Mutations in a nanobody against a DUF402 domain-containing protein

The target was a DUF402 domain-containing protein from Bacilli: MNHQKIIERKIKYNGEVIEHPCFPLKVLDDELAILYHKITTSFEMPIGNSLLHIPKGSYTVAFYWHYKSYNVYVFRNSKHKVIGLYINIVKETEINTTAVTFKDLIIDIAIRPDGEYAVLDQDELTEPLNQFENGTVNVVLNQLIDSILDIKYFTIRESEKVLRQNRGV

The starting nanobody, numbered sequentially along its chain, was: QVQLQESGGGLVQAGGSLRLSCAASERLSSFDAMGWYRQAPGKEREFVATIGRGGITRYADSVKGRFTISRDNAKNTVYLQMNSLKPEDTAVYYCAAKKKNDRFNVVYWGQGTQVTVSS

Backbone model:
């Protein structure tokens, strides 16, 4: 088990840099990272006009890929049940032994365990989605929506595997 | 921390009107959206109305045409004008502010204000 923390470094669209220390569950060269982060204060995440409650003691198992235009956070409660997923659309994900860095492209997707989802933050764009980032974000978003169930099942299964391999985190 | 203070609740007869106010501790432009939810005893909190940063409004079907959400950026205040009130509108009304924290979208809540509609 790796006892050292790795930094999640988000570069916001306005250039602001946000960093969080996380625990690495799996890091495969510069291609894939799976990080753990504990949630110490309860909150509610909006999904459309409804709410997803995230209790204190929950955690994320977050998946980052060098070659994908998104990352995935799997939320689990203290009993290890999946309570939701969150997908960030990103670019330029870089993975090394000290940090996972990516550029946030504003648009996110929140997903319930049953696969019901909402696209977030479209109202933050200053131009139509099909023009934003030369239309690439709209393409990625449509691909993600078409694949939501596949992404959900894959990341839930893989999160179970890495959690078993890292008992004691 | 974000603080939201509701006011304007009370007792009103069916068919009457009330205007709720929600004062925020920071500029409204810092939130992605603000809105109102309500909760009747023994029921889950339900969506009523939102107004986004760009001014786009949304309403629950049960209140469309009767309720209007608006804002005053100079006063850091959001309003809910409630007309043609019905007894089934009786609930505690909560102001909500949606703000993206460093990692996630999060909802901040006010303390709630009671609206009671008598028949």
């Amino acid at each position: 088990m790796n006892h050292q923390k790795i930094i999640e470094r988000k570069i916001k669209y306005n250039g602001e840099v946000i960093e969080h220390p996380c625990f690495p569950l799996k890091v495969l060269d510069d291609e894939l990272a799976i990080l753990y982060h504990k949630i110490t204060t309860s909150f509610e995440m909006p999904i459309g006009n409804s709410l997803l409650h995230i209790p204190k003691g929950s955690y994320t198992v977050a998946f980052y890929w060098h070659y994908k235009s998104y990352n995935v956070y799997v939320f689990r409660n203290s009993k290890h049940k999946v309570i939701g997923l969150y997908i960030n659309i990103v670019k330029e994900t870089e993975i090394n032994t000290t940090a996972v860095t990516f550029k946030d492209l504003i648009i996110d997707i929140a997903i319930r365990p049953d696969g019901e989802y909402a696209v977030l933050d479209q109202d933050e764009l200053t131009e139509p989605l099909n023009q934003f980032e030369n239309g690439t974000v709209n393409v990625v978003l449509n691909q993600l929506i078409d694949s939501i169930l596949d992404i959900k099942y894959f990341t839930i299964r893989e999160s179970e595997k890495v959690l078993r391999q890292n008992r004691g985190v | 921390q974000v603080q939201l203070q509701e006011s304007g609740g009370g007792l009103v007869q069916a068919g009457g009107s009330l205007r709720l106010s929600c004062a925020a501790s920071e500029r409204l432009s810092s939130f992605d959206a603000m809105g109102w939810y309500r909760q009747a005893p023994g029921k889950e909190r339900e969506f009523v109305a939102t107004i986004g940063r760009g001014g786009i409004t949304r309403y629950a079907d049960s209140v469309k045409g009767r309720f209007t959400i608006s804002r005053d950026n100079a006063k850091n205040t959001v309003y809910l004008q409630m007309n043609s009130l019905k007894p089934e509108d009786t609930a505690v009304y909560y102001c909500a502010a949606k703000k993206k924290n460093d990692r996630f979208n999060v909802v901040y809540w006010g303390q709630g204000t009671q609206v009671t509609v008598s028949s």

Nothing here was measured experimentally; all structures and binding effects are computational predictions.

The first variant, Asn105Lys in the binder's CDR3, was computed to be favorable. The asparagine had rested against target Pro46 and Leu120 and hydrogen-bonded to Tyr86. Lysine kept those partners, bonding to Tyr86 through its backbone, and added a salt bridge with target Asp121. That charge pair probably outweighed a lost hydrogen bond between binder Tyr37 and target Asn49. This became the baseline.

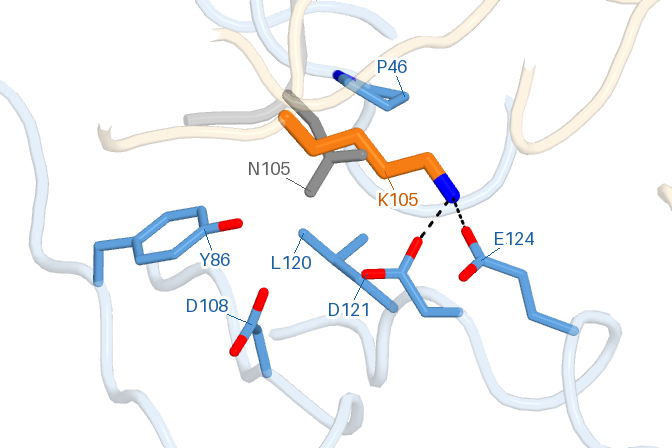
Asn105Lys is shown with target Pro46, Tyr86, Leu120 and Asp121, with the old side chain gray, the new one orange and the target's residues blue. Each close-up shows one of several predicted models, with close polar atoms joined by dashes; some don't hold up in repeat predictions, and the text doesn't count them.

Next came Asp32Ile in CDR1, Gly54Gln in CDR2 and Phe104Leu in CDR3, together computed to be strongly unfavorable. Binder Phe104 had sat among target Phe43, Thr60, Tyr73, Phe75 and Tyr86. Leucine may have filled this largely aromatic pocket poorly, but no reliable bound structure emerged, and either accompanying mutation could have contributed.

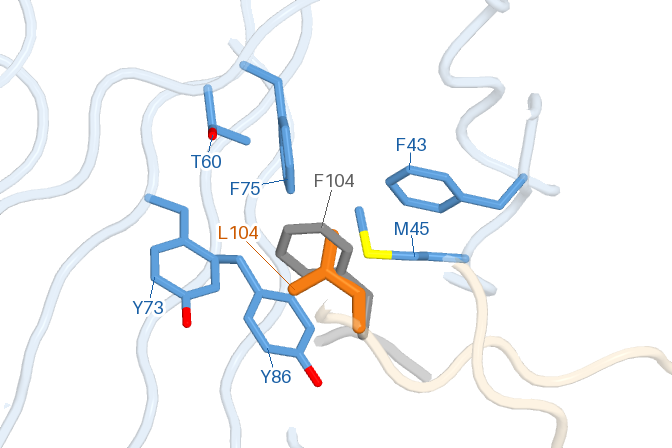
Phe104Leu is shown among target Phe43, Tyr73, Phe75 and Tyr86.

Asp102Met, alone in CDR3, was also computed to be highly unfavorable. The aspartate had lain against target Ile18 and His20. The variant could not be placed with confidence, so contacts did not explain why methionine fared so poorly.

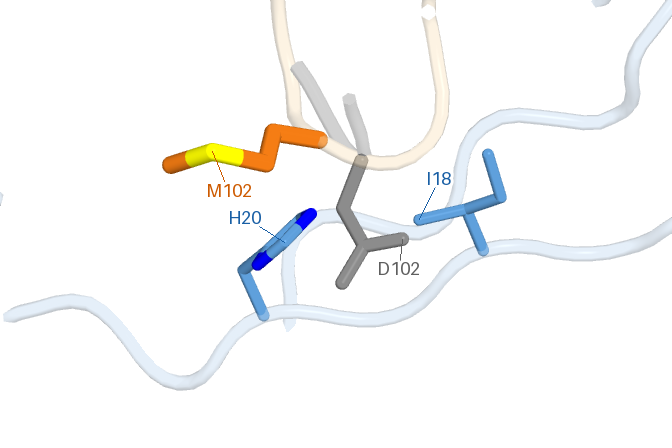
Asp102Met is shown beside target Ile18 and His20.

The CDR3 combination of Asp102Tyr, Arg103Ser and Lys105Arg was computed to be unfavorable by a wide margin. Binder Arg103 had formed a salt bridge with target Glu8 and lain along His20, His37 and Tyr73. Serine lacks that charge and reach, although the uncertain complex and simultaneous mutations left the cause open.

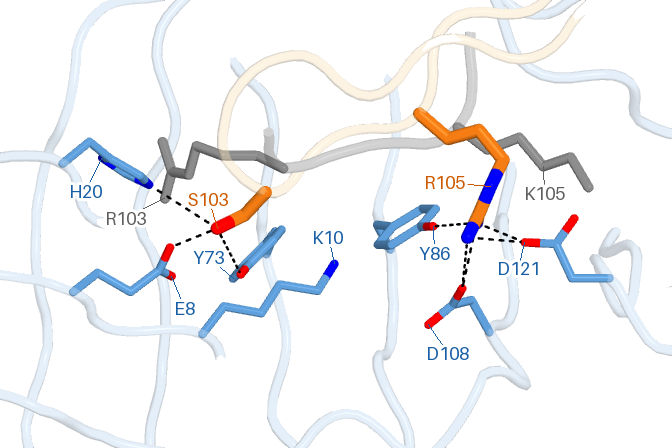
Lys105Arg and Arg103Ser are shown with target Glu8, His20, Tyr73 and Asp121.

For Asp32Lys in CDR1, the computed effect was strongly unfavorable. The aspartate had sat near the like charges of target Asp121 and Glu124, so a positive side chain might have seemed a natural fit. Yet no dependable binding arrangement was found, and the old contacts offered no explanation.

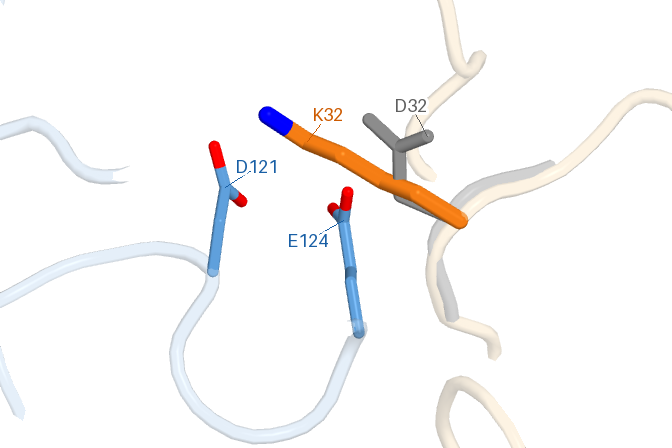
Asp32Lys is overlaid on the earlier design's pose near target Asp121 and Glu124.

Lys98Glu, a charge reversal in CDR3, was computed to be strongly favorable. Both side chains leaned on target Pro46, and the only other difference was that binder Phe104 lost contact with target Thr60. The contacts therefore did not account for the gain. Glu98 joined Lys105 in the baseline.

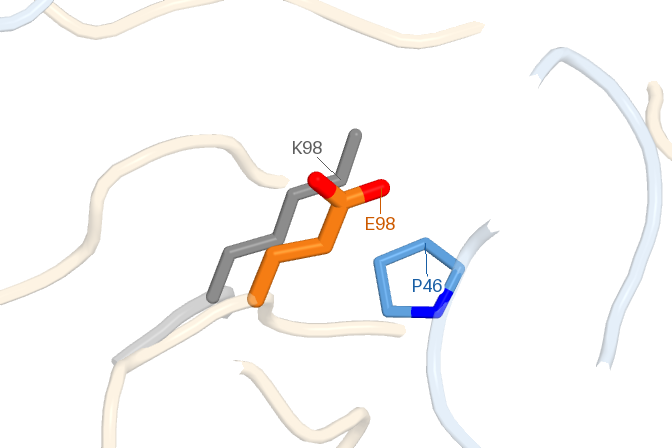
Lys98Glu is shown beside target Pro46.

On that background, Asp32Leu, Asp102Glu and Arg103Asp were jointly computed to be very unfavorable. Aspartate at binder position 103 would put a negative charge where arginine had paired with target Glu8. Repulsion was thus plausible, but the complex was unresolved and this mutation was not tested alone.

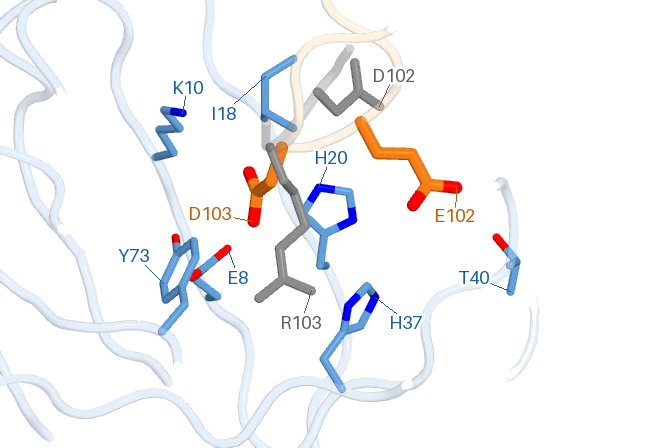
Arg103Asp and Asp102Glu are shown with target Glu8, Lys10, Ile18 and His20.

Val107Thr in CDR3 brought a large unfavorable change in the computation. The valine had touched target Glu44 and Pro46 while its backbone hydrogen-bonded to that of Glu44. Threonine has a similar shape but replaces a methyl with a hydroxyl, perhaps a poor match for this nonpolar packing. There was no trustworthy pose to confirm it.

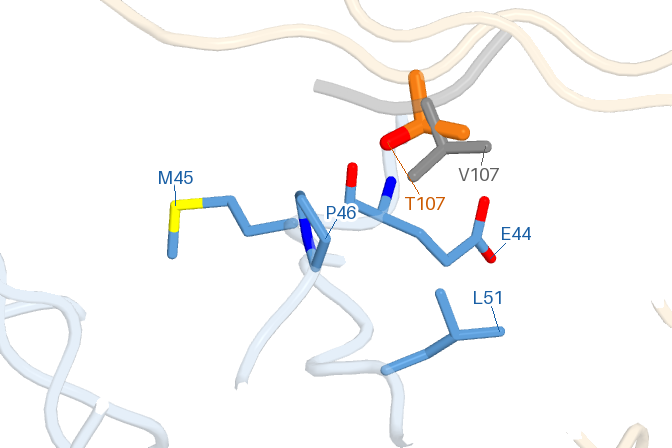
Val107Thr is overlaid on the earlier design's pose near target Glu44 and Pro46.

Arg58His in CDR2, with Val106Ile and Val107Tyr in CDR3, was computed to be markedly unfavorable. Binder Arg58 had hydrogen-bonded to target Asn49, and binder Val106 had rested on target Phe43. Larger side chains may have disturbed the backbone pairing at target Glu44, though the placement was uncertain and no single mutation could be blamed.

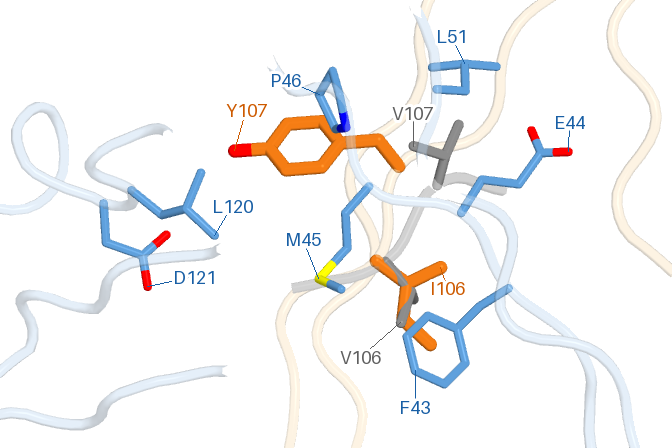
Val107Tyr and Val106Ile are shown with target Phe43, Glu44 and Pro46.

Combining Asp32Gly, Asp102Tyr and Arg103Ser was computed to be unfavorable. Binder Tyr102 and Ser103 both hydrogen-bonded to target Glu8 and touched Tyr73. Binder Gly32 made little contact, while binder Arg53 gained a salt bridge with target Glu124. The gains apparently did not repay the losses, which included the salt bridge to target Glu8, the contacts with target His37, and the packing of binder Lys105 against target Leu120.

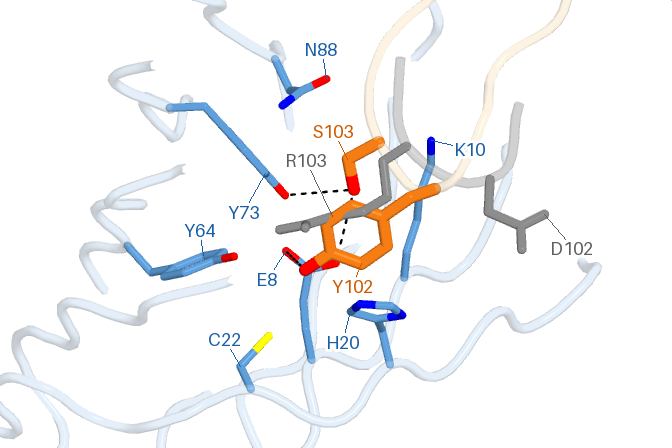
Arg103Ser and Asp102Tyr are shown with target Glu8, Lys10, His20 and Tyr73.

Val107Phe by itself was computed to be strongly unfavorable. Where valine had fitted against target Glu44 and Pro46, the ring gave no convincing complex. Together with the threonine result, this suggested that the position needed a side chain both compact and nonpolar.

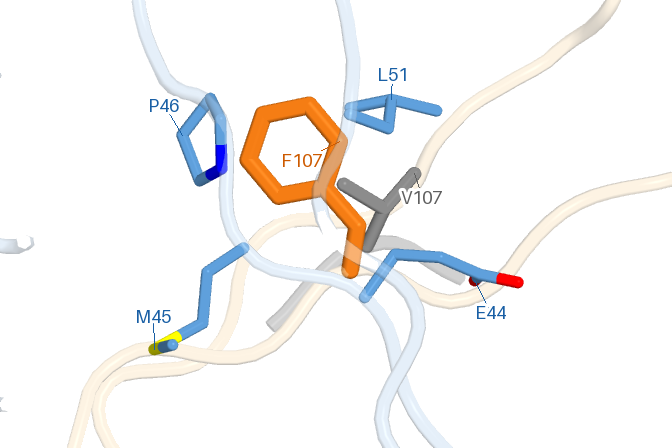
Val107Phe is shown with target Glu44, Met45, Pro46 and Leu51.

Phe31Ile and Asp32Pro in CDR1, with Gly52Thr in CDR2, were computed to be favorable. Binder position 31 had no stable target contact before or after, and position 52 only grazed target Asp123. Proline kept the packing against target Glu124 while removing a negative charge, and binder Arg53 gained a salt bridge to that glutamate. Reduced repulsion may have helped, but Asp32Lys had shown that removing the acid was not sufficient, and the credit could not be divided. All three mutations entered the baseline.

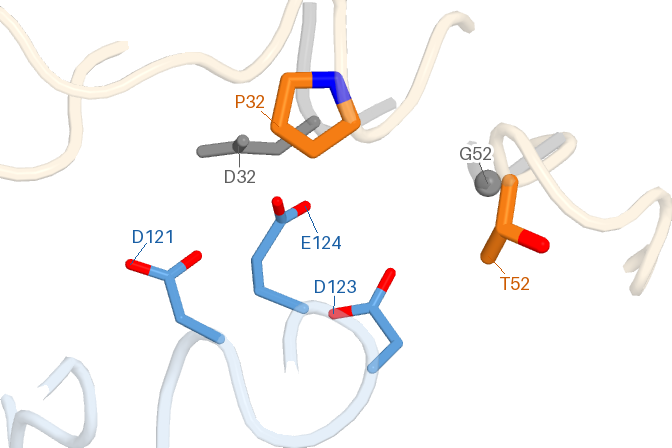
Asp32Pro and Gly52Thr are shown with target Asp121, Asp123 and Glu124.

Lys100Ile in CDR3 was computed to be roughly neutral, leaving the baseline unchanged. The lysine had formed salt bridges with target Asp104, Asp108 and Asp121 and a hydrogen bond to the backbone of Ile106. Isoleucine scarcely reached the target, and binder Asp102 and Arg103 lost some packing. Relief of repulsion from target Lys10 may have compensated, but the contacts alone would have suggested a loss.

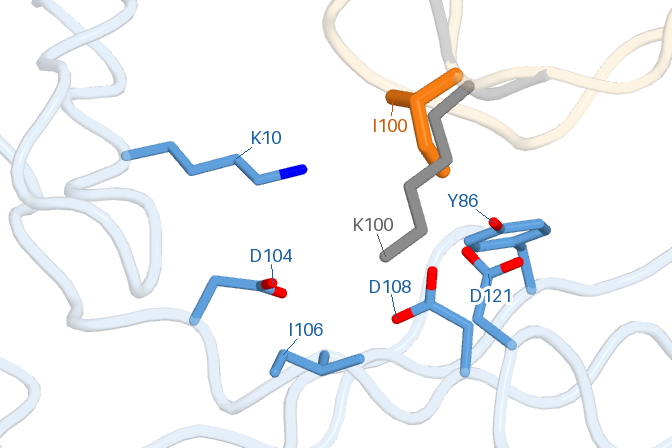
Lys100Ile is shown with target Lys10, Asp104, Asp108 and Asp121.

Arg103Trp made little computed difference and was not carried forward. Tryptophan preserved the packing against target His20, His37 and Tyr73 and replaced the Glu8 salt bridge with a hydrogen bond, while binder Phe104 gained contact with target Met45. A large hydrogen-bond donor seemed able to serve here without a charge.

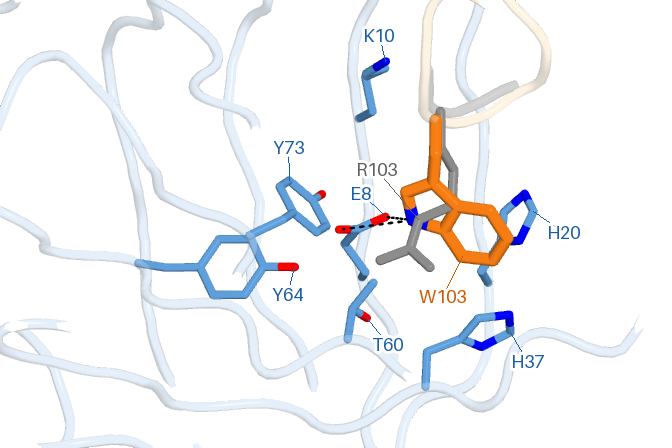
Arg103Trp is shown with target Glu8, His20, His37 and Tyr73.

With Lys100His, the computed effect was again about neutral, and lysine stayed. Histidine exchanged the salt bridges for hydrogen bonds to target Tyr86, Asp108 and Asp121. As with isoleucine, this implied that the lysine's charge pairs brought little net benefit.

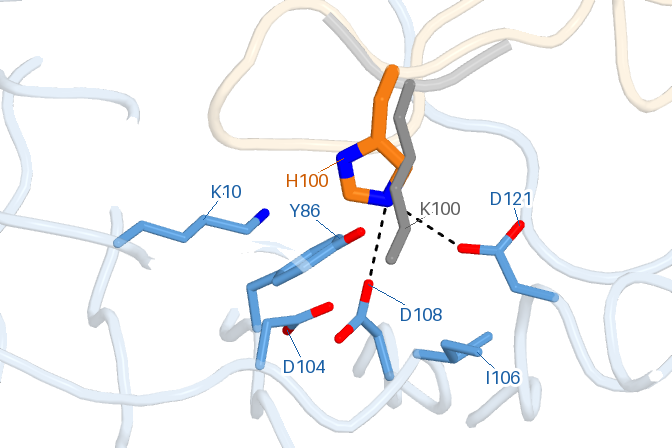
Lys100His is shown with target Tyr86, Asp104, Asp108 and Asp121.

Lys105Asn, restoring the starting residue, was computed to be unfavorable. Asparagine hydrogen-bonded to target Tyr86 and Asp121 but gave up the Asp121 salt bridge and the Pro46 packing. Binder Arg53 also switched from target Glu124 to Asp123. The result agreed with the first variant in suggesting a preference for a long, positive side chain.

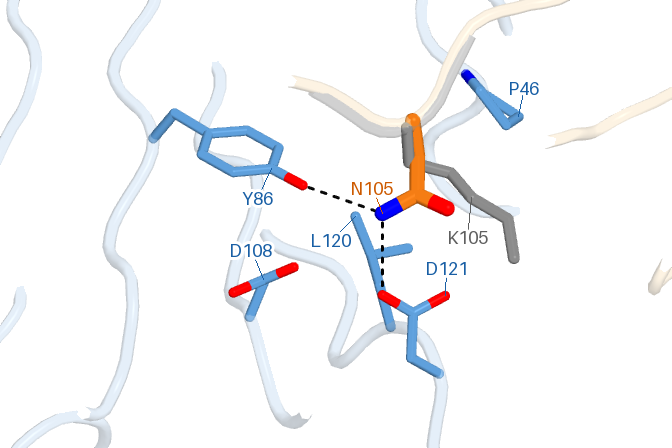
Lys105Asn is shown with target Pro46, Tyr86, Leu120 and Asp121.

Lys105Arg on its own was computed to be essentially neutral, so the baseline stood. Arginine retained the lysine's contacts and added a salt bridge with target Asp123, while binder Arg53 lost its own with target Glu124. Those changes may have cancelled out.

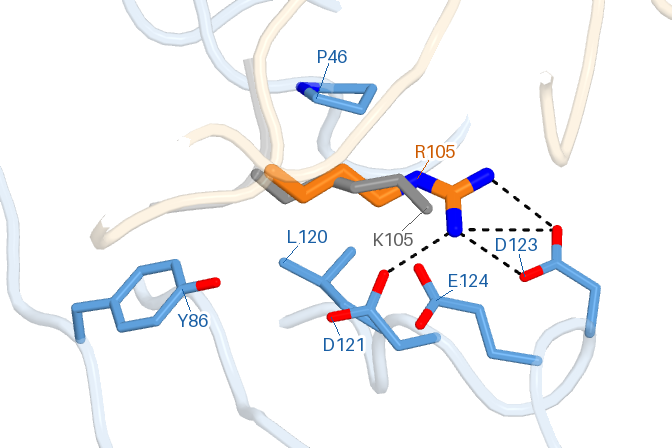
Lys105Arg is shown with target Pro46, Asp121, Asp123 and Glu124.

The best design overall carried Phe31Ile, Asp32Pro, Gly52Thr, Lys98Glu and Asn105Lys, and was computed to be far more favorable than the start, with a confidently predicted interface.

Its sequence was: QVQLQESGGGLVQAGGSLRLSCAASERLSSIPAMGWYRQAPGKEREFVATITRGGITRYADSVKGRFTISRDNAKNTVYLQMNSLKPEDTAVYYCAAEKKNDRFKVVYWGQGTQVTVSS

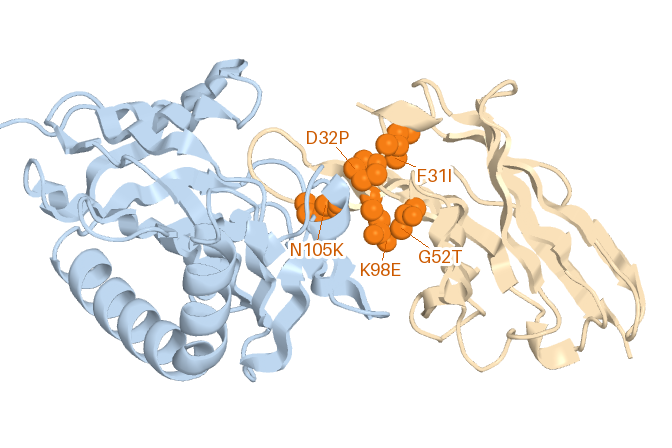
The whole final complex is shown with the target pale blue, the binder pale orange and the side chains that differ from the start as orange spheres.

Against this target, the predictions favored an interface carried mainly by CDR3. The clearest preferences were for lysine or arginine at binder position 105, facing target Asp121, and for glutamate over lysine at position 98, for reasons the contacts did not reveal. They also favored keeping compact, nonpolar Val107 against target Glu44 and Pro46, and a large hydrogen-bond donor, arginine or tryptophan, at position 103 near target Glu8. Binder Asp102 was best left alone, as was Phe104 in its aromatic pocket, although the latter was changed only in combination. Position 100 accepted lysine, histidine or isoleucine.

Outside CDR3, the modelled interface used binder Tyr37, Phe47, Arg58 and Trp109 along the target stretch from Glu44 to Leu51, and binder Arg53 at target Glu124. Proline at binder position 32 was favored in the company of Ile31 and Thr52. The predictions argued most directly against lysine at 32, methionine at 102, and threonine or phenylalanine at 107, and more tentatively against a small or acidic residue at 103.